# Shaping a minibinder for an acetyl-CoA carboxylase zinc finger protein

The surface this binder covers has two parts: an N-terminal helix bearing leucines and lysines, and a patch of strands and loops offering hydrophobic side chains and exposed backbone. Both belong to the target, an acetyl-CoA carboxylase zinc finger domain-containing protein from Bacillota.

Target sequence: MKEKQLSLFKLLKFNKNPDKEIPENIHLEKNQLWCPYCSNIVVFVRDKRLGVKKCPICSITINDYWVKKVNHLV

Starting design, a helical minibinder of 89 residues: SARRLLRRVRRLRRRVRRLMRRTKRAMKRVSSPILPFILEKLENMDEILRMLRRWIKEGEGSEADAQEVLDKIEAMLTELEIVFAAIMN

Predicted structure:
Amino acid sequence: MKEKQLSLFKLLKFNKNPDKEIPENIHLEKNQLWCPYCSNIVVFVRDKRLGVKKCPICSITINDYWVKKVNHLV
Amino acid sequence: SARRLLRRVRRLRRRVRRLMRRTKRAMKRVSSPILPFILEKLENMDEILRMLRRWIKEGEGSEADAQEVLDKIEAMLTELEIVFAAIMN
Repeated sequence: MKEKQLSLFKLLKFNKNPDKEIPENIHLEKNQLWCPYCSNIVVFVRDKRLGVKKCPICSITINDYWVKKVNHLV
Repeated sequence: SARRLLRRVRRLRRRVRRLMRRTKRAMKRVSSPILPFILEKLENMDEILRMLRRWIKEGEGSEADAQEVLDKIEAMLTELEIVFAAIMN
């Protein structure tokens, strides 16, 4: 592993492990989701090419296990 | 180029710091628990931008990697601006 790439990976690593829960003081509006990889309130946007909704920050799809679990989507 | 990337870092840091100031001011008037959340995220983004500025100046990493970091930070900042606007509306 190259030292320069490792340093940039640290800057790019927002979340290596997904959040397991939404912080208790966060209330989502009806069009908002919690992205467990970005630890952020986001509105998932439909990818024009694939038709699937994705996080606008990290591109994780709405079908991701942890996205669905933390947001109670199934 | 490195100069173009450094200008983008400066612009994003100004946007981050402006929203930090607005968030701190709003916390004096409104007791939303989301405002402390926003502020913490902005402080982290400012630190990342500081480190990225240093990496760019030192020639570390590729310009493409720096651009990817800046794109992700800008996307996160845009989402925080939307959330902040919704609180203050």

All structures and effects on binding described here come from computation, not experiment. Each step mutates the parent, meaning the best design so far, and is compared with it. Mutations are always in the binder.

## Step 1: Q67E and M76F

What do Q67E and M76F, both in helix 3, do together? They are predicted to impair binding. Q67 has no consistent partner, whereas M76 rests against target F14 and I57. A rigid ring may fit there less well than flexible methionine, but the variant cannot be placed reliably, and neither mutation is tested alone.

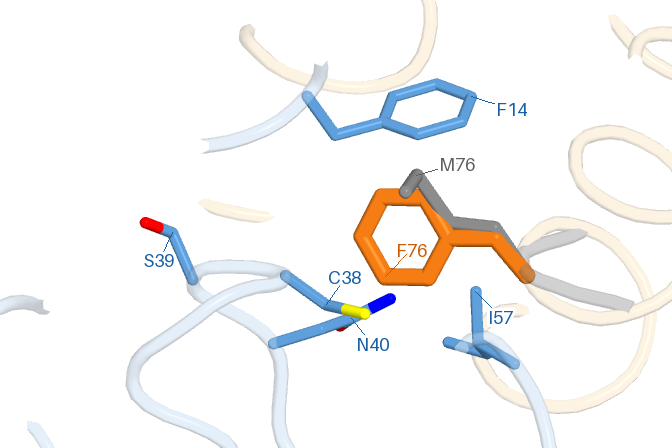
M76F overlaid on the parent's pose, with the old side chain gray, the new one orange and target residues, including F14 and I57, blue. Dashes in these pictures mark polar contacts in a single prediction; a bond that most other predictions lack is treated as absent in the text.

## Step 2: F37L and E60D

How does the binder respond to two smaller side chains, F37L and E60D? It ranks lower. In the parent, F37 of helix 2 lies against target I26, W34 and I41, while loop residue E60 grazes target K4. Leucine may fill that hydrophobic patch less fully, though the new pose is uncertain and either mutation could be responsible.

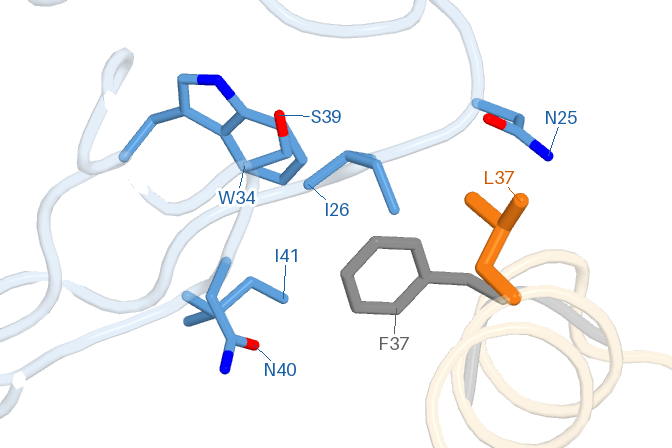
F37L overlaid on the parent's pose, beside target I26, W34 and I41.

## Step 3: L80N

What happens when L80N puts an amide in helix 3? The mutation is predicted to be harmful. L80 only brushes target N40, and the variant has no dependable pose, so contacts explain little. Asparagine, polar and a poor helix former, may unsettle the binder itself.

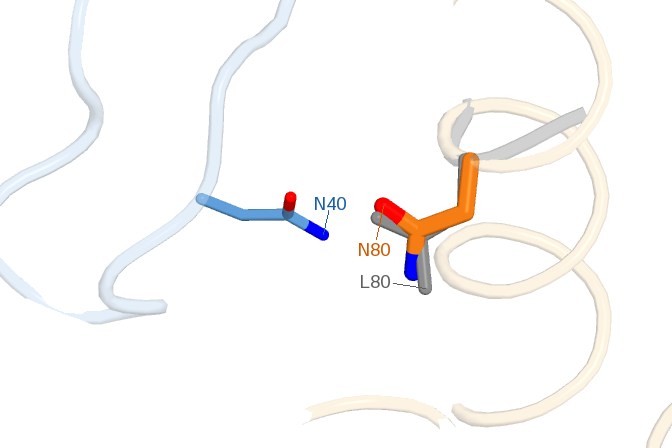
L80N overlaid on the parent's pose, near target N40.

## Step 4: G59Y

Does a ring in a loop, G59Y, make a difference? The variant ranks about the same, and the parent stays. Glycine makes no lasting contact and tyrosine just reaches target K4, suggesting a peripheral position.

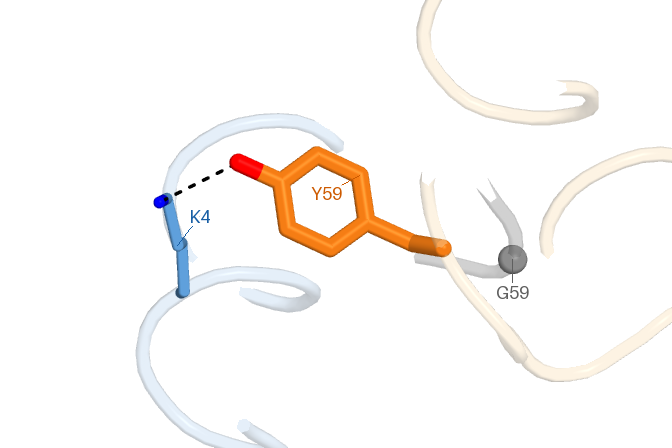
G59Y near target K4, with the parent overlaid on the new pose.

## Step 5: V83M

How does a longer hydrophobic side chain, V83M, fare in helix 3? It underperforms in silico. V83 sits against target I41, while the methionine variant finds no convincing placement. The space may suit a compact residue.

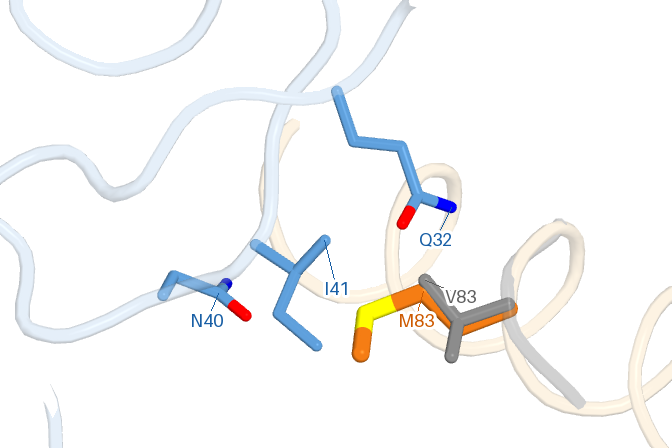
V83M overlaid on the parent's pose, with target Q32, N40 and I41.

## Step 6: V69N

What if V69N makes another helix 3 position polar? The result is a poorer predicted binder. V69 meets L12 on the target's helix. The new contacts are uncertain, but an amide would probably be costly to bury against leucine.

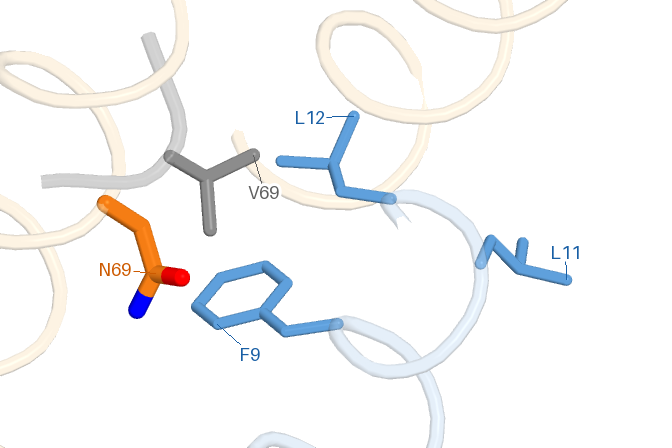
V69N with target F9, L11 and L12.

## Step 7: L52F and V69W

What comes of two aromatic residues, L52F in helix 2 and V69W in helix 3? The pair ranks lower, leaving the starting design as parent. L52 has no stable target contact, and V69 touches target L12. Tryptophan may crowd this spot, although the variant lacks a trustworthy pose and L52F could also contribute.

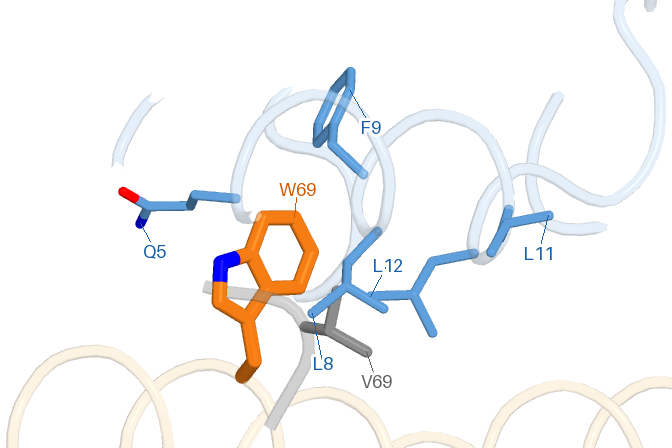
V69W with target L8, F9 and L12.

## Step 8: I34N and E79Q

How do two amides, I34N in helix 2 and E79Q in helix 3, affect the design? They are predicted to improve binding greatly, and both are carried forward.

I34 lay against target I26 and I41; N34 instead contacts target H27 and hydrogen-bonds to its backbone. Q79 keeps glutamate's contacts with target V42, P56 and I57 and its bond to the V43 backbone. Binder K41 loses its bond to the target's C38 backbone. The gain may reflect the new hydrogen bond, the removal of charge from hydrophobic surroundings, or both.

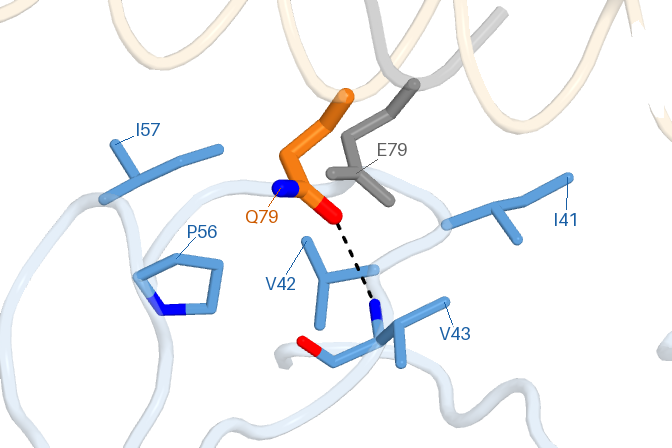
E79Q among target V42, V43, P56 and I57.

## Step 9: I82E and V83L

What follows from changing two helix 3 neighbours, I82E and V83L? The variant ranks far lower. L83 still meets target I41, but E82 loses isoleucine's faint contact with target V43, and binder I73 leaves target L12. These modest changes hardly explain the drop; the added charge or bulk may disturb how the helix sits.

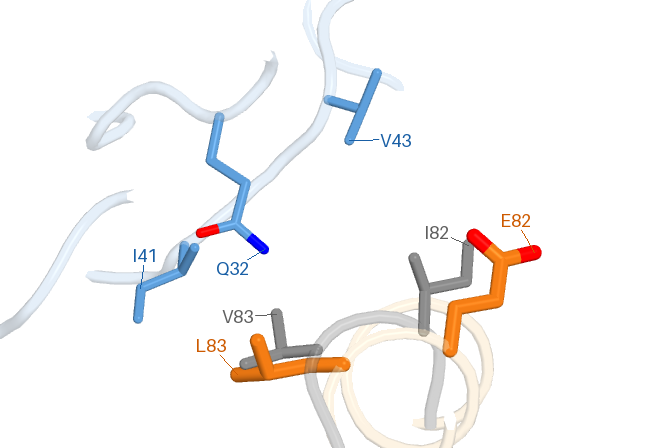
V83L and I82E with target Q32, I41 and V43.

## Step 10: I48A

What does trimming helix 2 with I48A do? It is predicted to be helpful, and the variant becomes the parent. Isoleucine touched target L11 and L12, while alanine touches only L12. However, binder N44 now reaches target L11, binder M45 reaches target L12, and binder K41 regains its bond to the target's C38 backbone. A smaller side chain seems to let its neighbours settle closer.

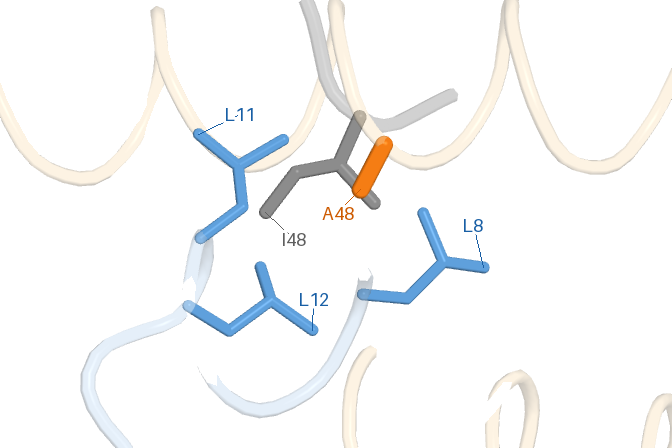
I48A beside target L8, L11 and L12.

## Step 11: E68V and L80M

Where do E68V and L80M, both in helix 3, leave the design? It ranks about level with the parent, which is retained. E68 hydrogen-bonds to target Q5 and leans on F9, whereas valine only skims both. M80, like leucine, stays at the fringe. The K41 and M45 contacts gained in step 10 also disappear, so contacts alone do not explain the tie.

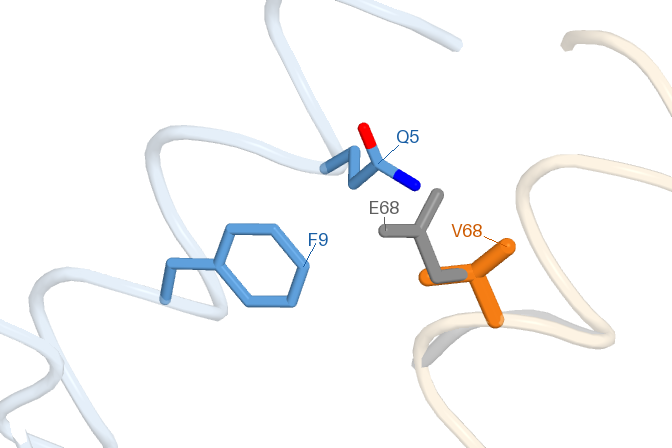
E68V with target Q5 and F9.

## Step 12: F37R

What is the effect of exchanging a ring for a charge with F37R? This is a far poorer predicted binder. F37 contacts target I26, W34, N40 and I41; arginine keeps only I26 and adds P23. A new salt bridge between binder E40 and target K13 apparently cannot replace the aromatic packing.

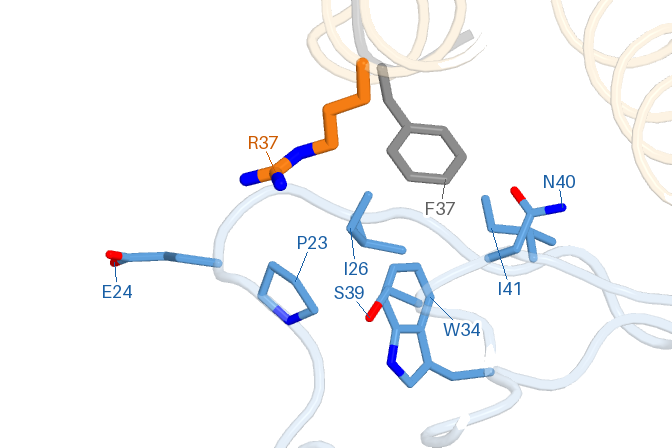
F37R with target P23, I26, W34 and I41.

## Step 13: A75S

Does adding a hydroxyl to helix 3 through A75S matter? It is predicted to be harmless, with no clear gain, and is not kept. Both residues touch target I57, probably because their sizes are similar.

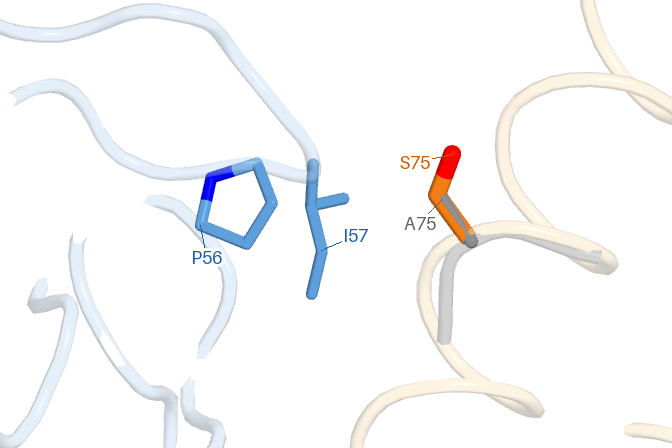
A75S beside target P56 and I57.

## Step 14: K41P and A48W

How does helix 2 take K41P and A48W? Together they are predicted to impair binding severely. In the parent, K41 bonds to the backbone of target C38 and S39, and A48 fits against target L12. No reliable pose emerges for the variant. Proline cannot donate those bonds and tends to break helices, while tryptophan may overfill a site that favored alanine over isoleucine.

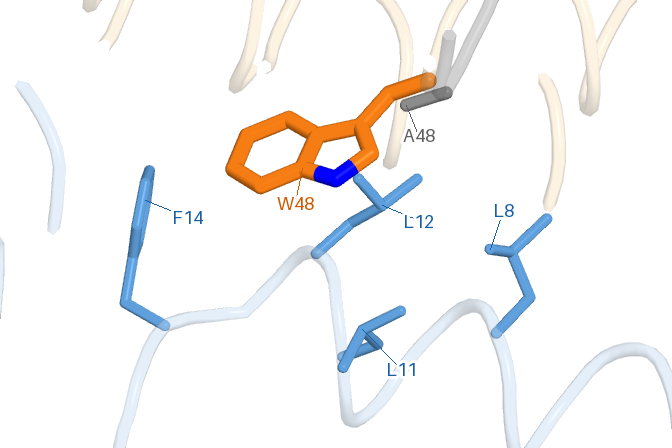
A48W with target L8, L11, L12 and F14.

## Step 15: G61I and Q79M

What about two hydrophobic replacements, G61I in a loop and Q79M in helix 3? The variant outperforms the parent in silico and replaces it. I61 grazes target M1, as glycine did, and also Q5. M79 gives up the backbone bond to target V43 and the I57 contact, nestling against V42, V43 and P56. Binder N34 gains target I41, while binder D65 and M76 lose target M1 and L12, respectively. Methionine plausibly suits its nonpolar surroundings, but its effect cannot be separated from that of G61I.

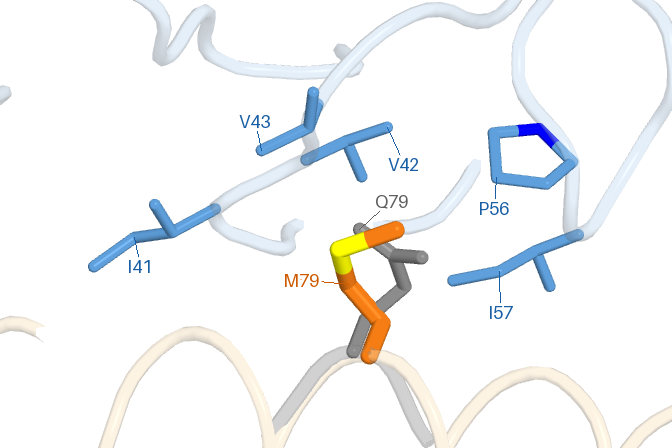
Q79M among target V42, V43, P56 and I57.

## Step 16: N44K and W55Y

Do N44K and W55Y in helix 2 shift the balance? Predicted binding is essentially unchanged, and neither is kept. K44 has only glancing contact with target L11 and L12, where N44 rested on L11. Y55 preserves tryptophan's contacts with target K4 and L8, suggesting that either ring serves.

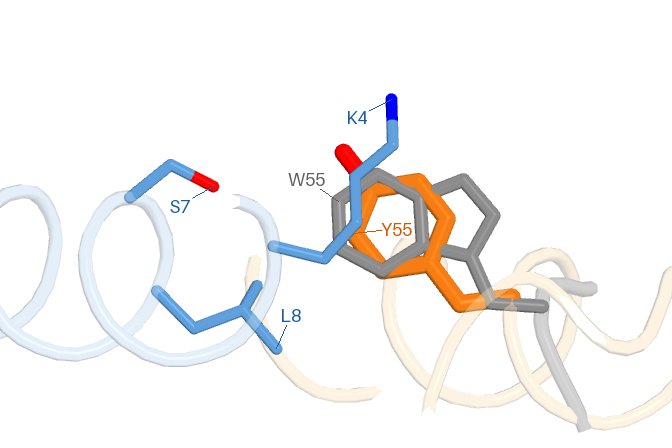
W55Y with target K4, S7 and L8.

## Step 17: N34Q and M79F

What results from enlarging two interface residues with N34Q and M79F? The design ranks lower. Q34 keeps the bond to the target's H27 backbone and adds one to Q32, while F79 adds target I57 to methionine's contacts. Yet binder V83 loses target I41, and binder P33 moves from target N25 to H27. The larger side chains may gain local contacts at their neighbours' expense.

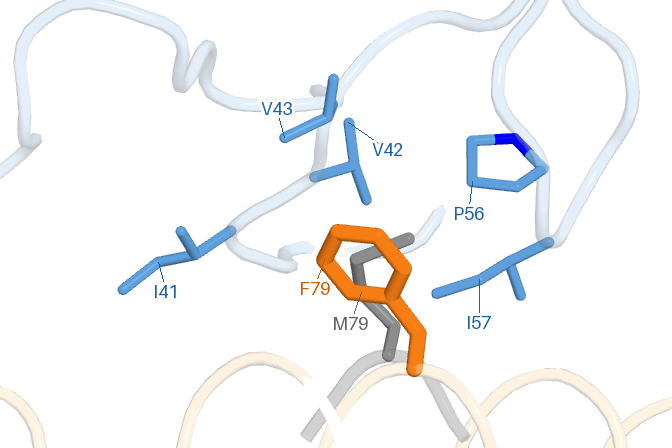
M79F with target I41, V42, V43, P56 and I57.

## What this target wants from a binder

The best design is that of step 15, carrying I34N, I48A, G61I and E79M relative to the start. It ranks far higher than the starting design, and its interface is predicted with confidence.

Final sequence: SARRLLRRVRRLRRRVRRLMRRTKRAMKRVSSPNLPFILEKLENMDEALRMLRRWIKEGEISEADAQEVLDKIEAMLTMLEIVFAAIMN

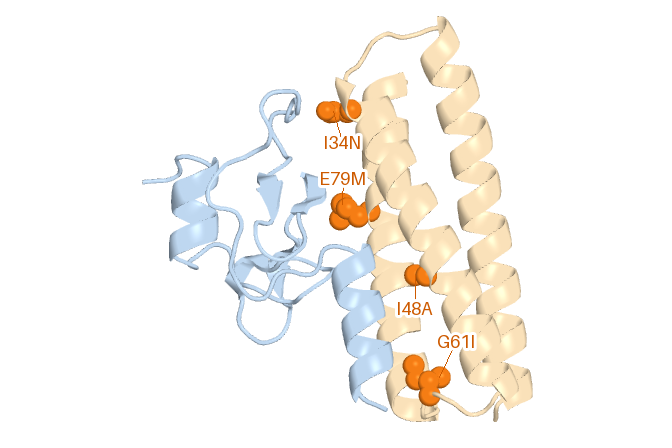
The final complex, with the target pale blue, the binder pale orange and side chains that differ from the start as orange spheres.

Against the target's strands and loops, the predictions favor hydrophobic packing combined with hydrogen bonds to backbone. The binder's aromatic F37 covers target I26, W34 and I41, its flexible M76 and M79 meet target F14, V42, V43, P56 and I57, and its compact V83 touches target I41. Binder N34 and K41 supply the backbone bonds.

Along the target's helix, they favor a small residue at binder position 48 and a modest hydrophobic one at 69, with either tryptophan or tyrosine at 55. Binder E60 and D65 form modelled salt bridges with target K4 and K2, respectively.

The predictions argue against arginine at binder position 37, asparagine at 69 or 80, and methionine at 83. Proline at 41, glutamate at 82 and large rings at 48, 69, 76 or 79 also look unfavorable, though that evidence comes only from paired mutations.